Target, the molybdopterin synthase sulfur carrier subunit from Pseudomonadota: MIRILYFASLRERLGSDGETVSDAPGSVAALRAALAARGGDWQQAFAGDQRVLVAVNQEMADDASLLKDGDEVGFFPPVTGG

Starting antibody Fv, with heavy (H:) and light (L:) chains each numbered sequentially: VH: EVQLVESGPGLVQPSQSLSITCTVSGFSMNWVLFHWVRQSPGKGLEWLGVIWFNGSTDYNAAFISRLSITKDNSKSQVFFKMNSLQPNDTAVYYCDRDSMANEGERYWGQGTLVTVSA VL: DVLMTQSPLSLPVSLGDQASISCRSSQTVQDEDGFNYLEWYLQKPGQSPKLLIYKGSDRAYGVPDRFSGSGSGTDFTLKISRVEAEDLGVYYCFQILHLPLTFGGGTKLEIK

All structures and binding effects described here are computed predictions, not measurements.

## Design 1

Predicted binding verdict for H:Met100Trp/L:Asp33Gln: much worse than the starting design. In CDR-H3, H:Met100 rests against target Phe7 and Phe76 and makes a backbone hydrogen bond to Arg11. In CDR-L1, L:Asp33 forms salt bridges with target Arg13 and Arg51. The variant cannot be placed reliably on the target, so its contacts are unknown. Excess bulk, lost charge or both could be responsible.

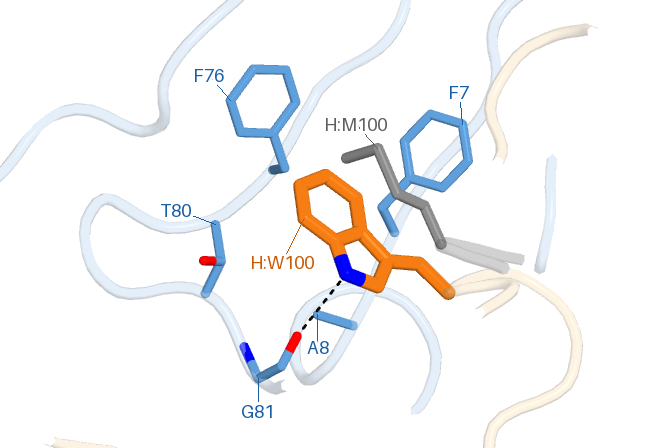
H:Met100Trp beside target Phe7, Phe76 and Thr80, with the old side chain gray, the new one orange and target residues blue. Here and below, any dashes link polar atoms that lie close in one sampled model; the text goes by what most predictions agree on, which may be fewer bonds.

## Design 2

Introduce H:Trp31Asp/H:Phe53Tyr and the prediction is a steep decline in binding. H:Trp31 in CDR-H1 lies across target Leu5, Phe7, Ala55, Gln58, Glu72 and Gly74, hydrogen bonding to Glu72 and, through the backbone, to Gln58. H:Phe53 also covers Ala55 and Gln58. No dependable pose emerges for the variant. A small acid seems a poor match for a largely nonpolar patch edged by Glu72, though the tyrosine may contribute too.

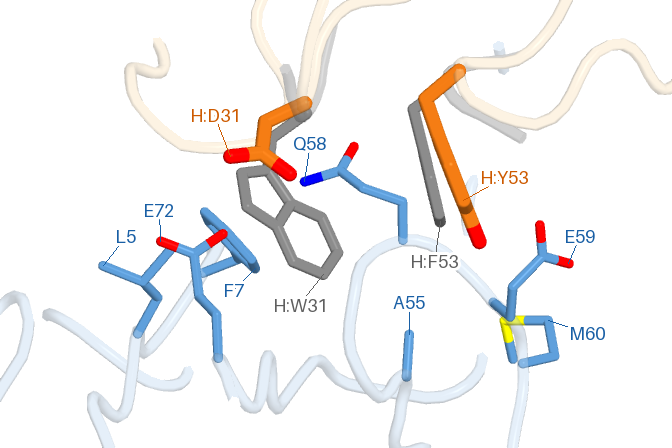
H:Trp31Asp/H:Phe53Tyr overlaid on the earlier pose, near target Leu5, Phe7, Ala55, Gln58 and Glu72.

## Design 3

Expected consequence of H:Asn30Leu/H:Trp31Val: greatly weakened binding. In the running best, H:Asn30 leans on target Gln58, beside the patch covered by H:Trp31. The variant's position on the target is uncertain. Valine is hydrophobic but has neither the indole's broad face nor its hydrogen bond donor, so nonpolar character alone may be insufficient here. Its effect cannot be separated from that of the leucine.

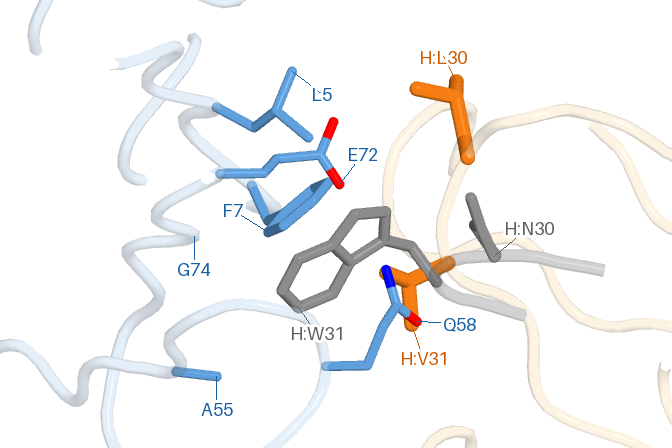
H:Asn30Leu/H:Trp31Val overlaid on the earlier pose, near target Leu5, Phe7, Gln58 and Glu72.

## Design 4

If L:Tyr37Trp/L:Leu101Phe is applied, binding is predicted to go down sharply. L:Tyr37 touches Val79 and L:Leu101 touches Gly81, both in the target's C-terminal tail. Both substitutions add bulk and may crowd the tail, but there is no trustworthy model of the complex to confirm this. The starting design remains the running best.

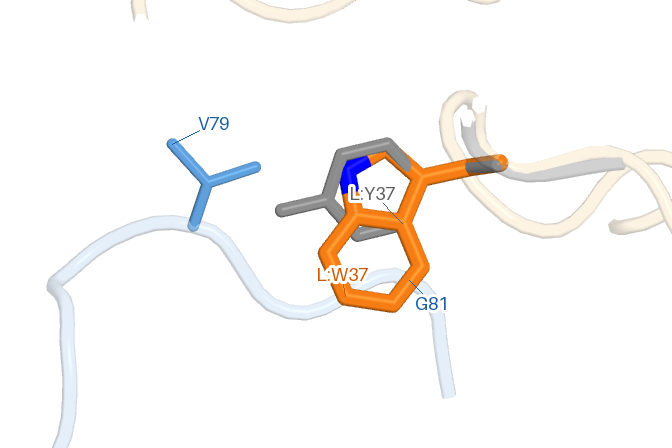
L:Tyr37Trp overlaid on the earlier pose, near target Val79 and Gly81.

## Design 5

Re: H:Asn54Val/H:Ala101Glu, the binder is predicted to hold the target far more tightly. H:Asn54 in CDR-H2 only grazes target Gln58, Glu59 and Met60, whereas valine settles against Glu59 and Met60. H:Ala101 offers just a backbone hydrogen bond to target Arg11. Glutamate keeps that bond, lies along Leu5 and Phe7, and reaches Arg3 to form a salt bridge. Both substitutions appear to fill underused space, and both carry forward in the new running best.

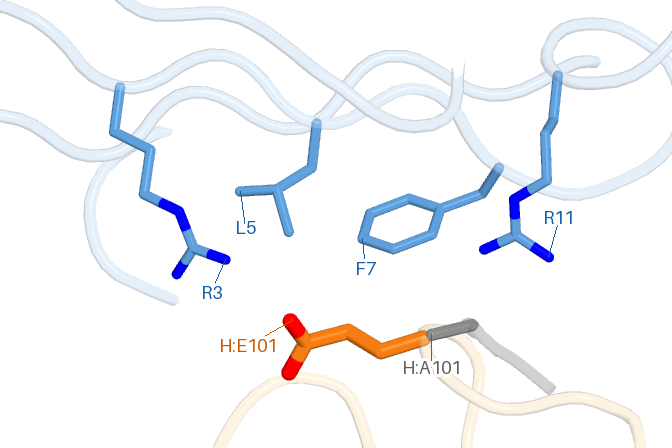
H:Ala101Glu with target Arg3, Leu5, Phe7 and Arg11.

## Design 6

With the H:Glu101Phe/L:His98Thr variant, binding is expected to fall far below the running best. Phenylalanine cannot reproduce the salt bridge from H:Glu101 to target Arg3, and its rigid ring may fit poorly beside Leu5 and Phe7. L:His98 has no lasting target contact to lose, although it could support its own loop. The variant has no well-defined bound arrangement and is dropped.

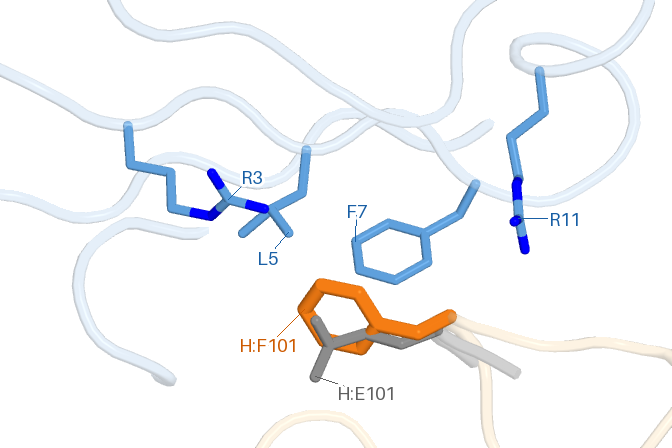
H:Glu101Phe with target Arg3, Leu5, Phe7 and Arg11.

## Design 7

Computed binding verdict for H:Met100Phe/L:Leu99Asn: worsened. H:Phe100 retains methionine's contacts with target Phe7 and Phe76 and the backbone bond to Arg11. Neither residue at L:99 engages the target steadily. Elsewhere, L:Ile96 gains contact with target Gly82, but H:Phe53 lifts off Ala55 and Gln58. The stiffer ring at H:100 may shift how the heavy chain sits. Neither substitution is kept.

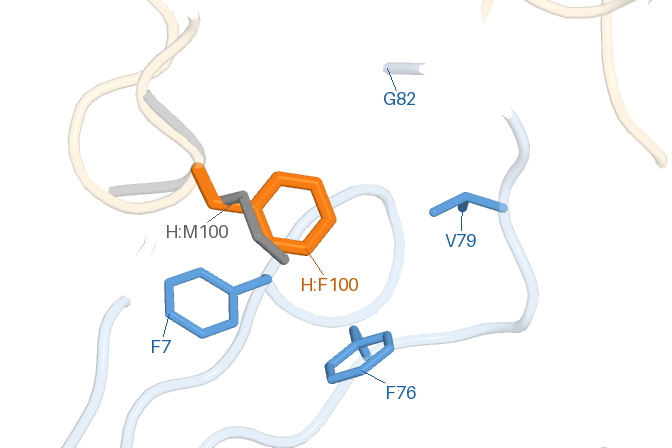
H:Met100Phe with target Phe7, Phe76, Val79 and Gly82.

## Design 8

Introduce H:Asp58Glu/L:Leu99Asn and the result is an improvement in predicted binding. H:Asp58 in CDR-H2 makes no stable contact, while glutamate, one methylene longer, touches target Thr80 and hydrogen bonds to it. H:Trp52 also picks up target Val79. L:Asn99 again has no consistent partner, so the glutamate's reach is the likelier explanation, though it is not tested alone. The pair joins the running best.

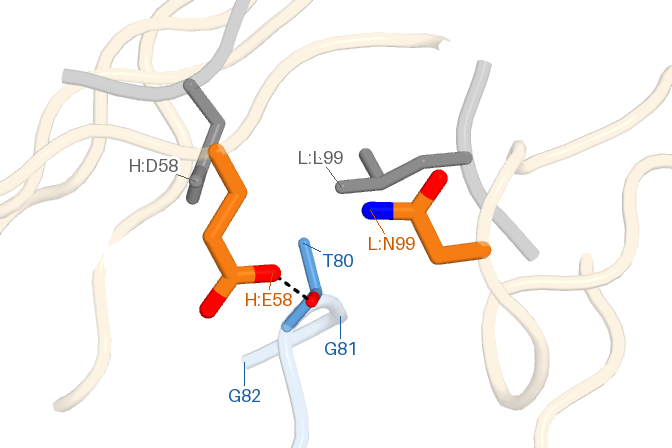
H:Asp58Glu/L:Leu99Asn with target Thr80, Gly81 and Gly82.

## Design 9

Predicted consequence of H:Glu58Gln/L:Phe35Tyr: binding preserved at about the same level. Glutamine keeps both the packing and the hydrogen bond with target Thr80, suggesting that length and polarity matter more than charge at H:58. Tyrosine covers target Ala8, Ser9 and Glu12 just as L:Phe35 does. H:Trp31 gains target Val73 while H:Trp52 loses Val79. The running best stays Design 8.

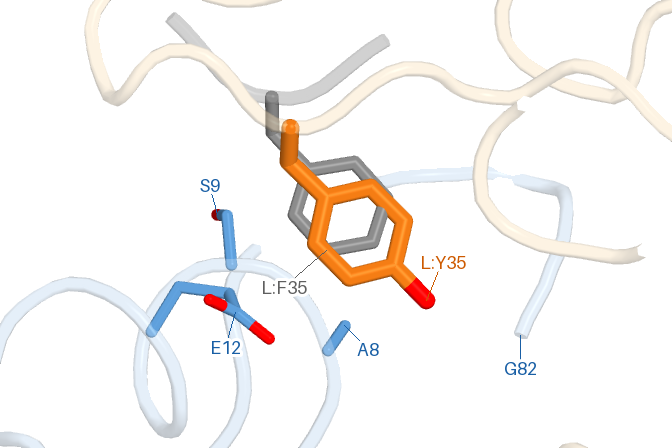
L:Phe35Tyr with target Ala8, Ser9, Glu12 and Gly82.

## Design 10

If H:Leu33Phe/L:Asp33Asn is applied, modelled binding drops steeply. H:Leu33 skims target Thr80 and Gly82, and phenylalanine merely brushes Gly82. The clearer change is at L:Asp33, whose packing and salt bridge with target Arg13 give way to faint contacts with Ser9 and Gln50. As in Design 1, removing this charge accompanies a large loss, although each case includes a second substitution. The pair is discarded.

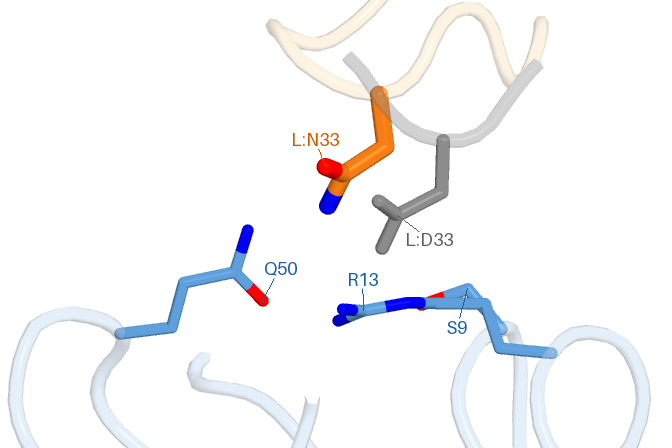
L:Asp33Asn with target Ser9, Arg13 and Gln50.

## Design 11

Re: H:Asn102Lys/H:Glu103Lys, the binder is expected to grip the target more tightly. H:Glu103 forms a salt bridge with target Arg11 but also sits near the like charge of Glu12. Lysine instead hydrogen bonds to the backbone of Gly81 and Gly82. Position H:102 has no steady contact before or after.

H:Trp52 trades target Val79 for Gly82, L:Leu97 takes up Val79, and H:Met100 loses its backbone bond to Arg11. Less repulsion and a better hold on the tail plausibly outweigh the lost Arg11 interactions. This becomes the running best.

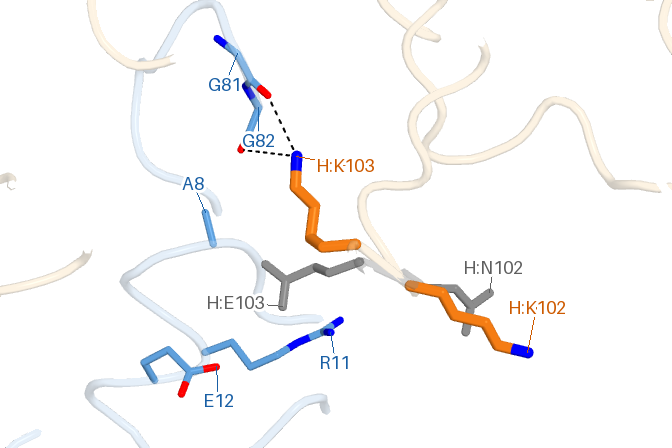
H:Asn102Lys/H:Glu103Lys with target Arg11, Glu12, Gly81 and Gly82.

## Design 12

Once H:Trp31Asp/H:Phe53Met is in place, binding is expected to decrease greatly relative to the running best. Two aromatic rings go: H:Trp31, spread over the target's strands around Leu5, Phe7 and Glu72, and H:Phe53, against Ala55, Gln58 and Phe76. No convincing complex results, and the variant is set aside. Designs 2, 3 and 12 all remove H:Trp31 with different partners and all fare badly, which points to the tryptophan as an anchor.

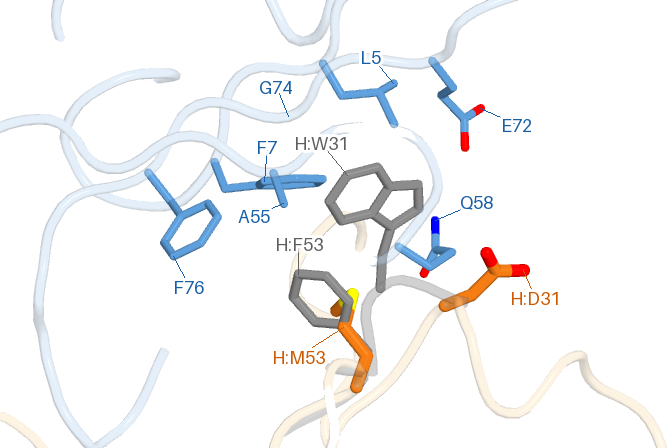
H:Trp31Asp/H:Phe53Met overlaid on the earlier pose, near target Phe7, Ala55, Gln58, Glu72 and Phe76.

## Design 13

Predicted binding verdict for H:Val54Asn/H:Glu101Ala: much worse. This reverses Design 5. Asparagine again makes only glancing contact around target Glu59 and Met60, and alanine keeps the backbone bond to Arg11 but loses Phe7. In the running best, H:Glu101 no longer shows the Arg3 salt bridge, so the pair's value may lie mainly in packing. Valine and glutamate stay.

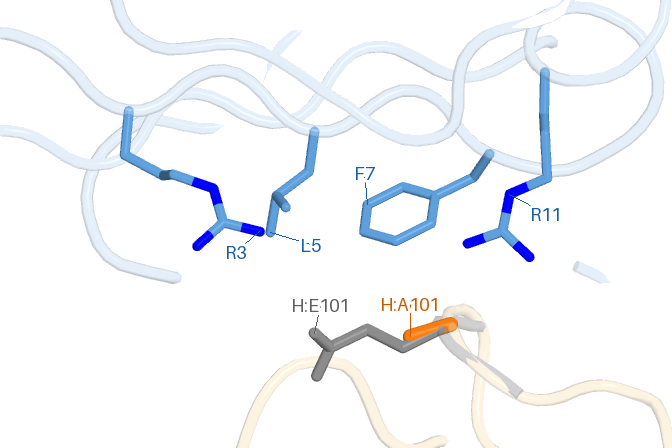
H:Glu101Ala with target Arg3, Leu5, Phe7 and Arg11.

## Design 14

Introduce H:Glu58Lys/L:Asp31Leu and computed binding declines sharply. Lysine still touches target Thr80, but without the hydrogen bond. L:Asp31 hydrogen bonds to target Ser9, which a leucine side chain cannot do, and the leucine only brushes Val79.

The changes spread: L:Asp33 leaves its Arg13 salt bridge for Ser9, L:Phe35 loses Ala8, H:Trp52 loses Thr80, and L:Asp58 comes close to the like charge of target Glu12. The two original hydrogen bonds may help align their neighbours. The running best is unchanged.

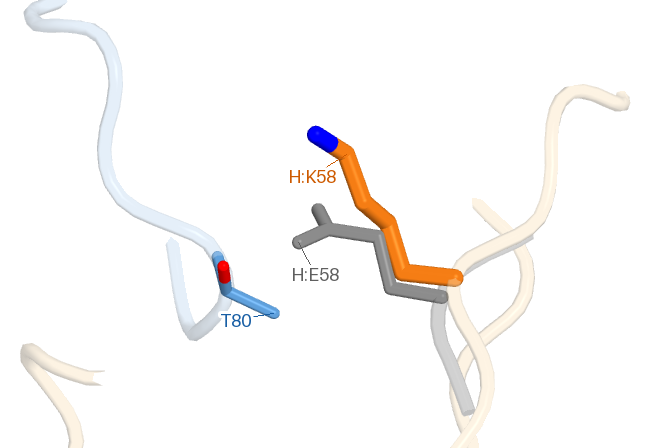
H:Glu58Lys with target Thr80.

## Design 15

Modelled consequence of H:Glu58Tyr/L:Asn99Thr: weakened binding. Tyrosine lies against target Thr80 without glutamate's hydrogen bond, while threonine turns a marginal contact at L:99 into its own bond to Thr80. H:Trp52 gains a bond to the Thr80 backbone, H:Leu33 meets Gly81, and H:Met100 recovers its Arg11 bond.

Against that, L:Ile96 loses a backbone-to-backbone hydrogen bond with target Gly81, and L:Leu101 comes away from Thr80 and Gly81. The new contacts apparently fail to make up for the original seating of the tail, and the pair is not kept.

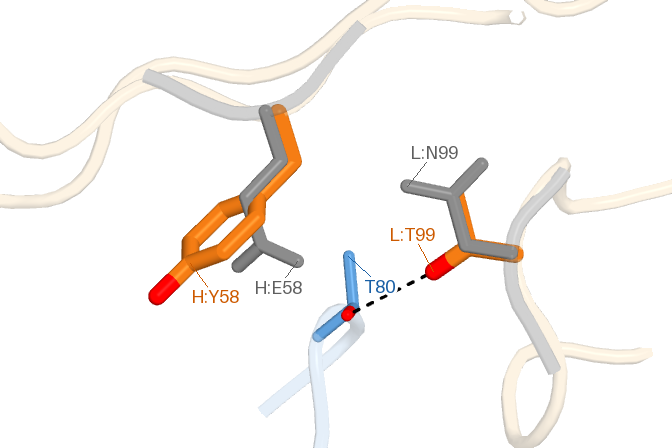
H:Glu58Tyr/L:Asn99Thr with target Thr80.

## Overall best and target preferences

Design 11 is the overall best, with predicted binding far stronger than at the start. It carries H:Asn54Val/H:Asp58Glu/H:Ala101Glu/H:Asn102Lys/H:Glu103Lys/L:Leu99Asn.

Final sequence: VH: EVQLVESGPGLVQPSQSLSITCTVSGFSMNWVLFHWVRQSPGKGLEWLGVIWFVGSTEYNAAFISRLSITKDNSKSQVFFKMNSLQPNDTAVYYCDRDSMEKKGERYWGQGTLVTVSA VL: DVLMTQSPLSLPVSLGDQASISCRSSQTVQDEDGFNYLEWYLQKPGQSPKLLIYKGSDRAYGVPDRFSGSGSGTDFTLKISRVEAEDLGVYYCFQILHNPLTFGGGTKLEIK

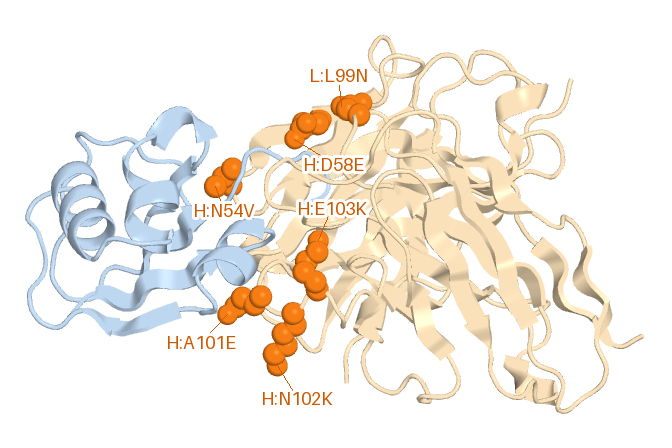
The whole final complex, with the target pale blue, the binder pale orange and side chains that differ from the start as orange spheres.

Substitutions come in pairs throughout, so preferences at single positions are inferences. Over the target's strands, the predictions favor broad aromatic cover from H:Trp31 and H:Phe53, with the flexible H:Met100 and H:Glu101 against target Phe7. Next to that surface, they favor a compact nonpolar H:Val54 against target Glu59 and Met60.

Along the target's tail, they favor well-placed hydrogen bonds: glutamate or glutamine at H:58 for Thr80, lysine at H:103 for the Gly81 and Gly82 backbone, and the L:Ile96 backbone for Gly81. H:Trp47, H:Trp52, L:Tyr37, L:Leu97 and L:Leu101 supply the surrounding packing. At the target's helix, they favor L:Asp31 for Ser9, an acidic L:Asp33 for Arg13, and phenylalanine or tyrosine at L:35, with L:Lys55 pairing with Glu12.

The predictions disfavor replacing H:Trp31, putting aromatic rings at H:100 or H:101, and enlarging L:Tyr37 and L:Leu101 together. They also argue against neutralizing L:Asp31 or L:Asp33, placing an acid beside target Glu12, and giving up the hydrogen bond from H:58 to target Thr80.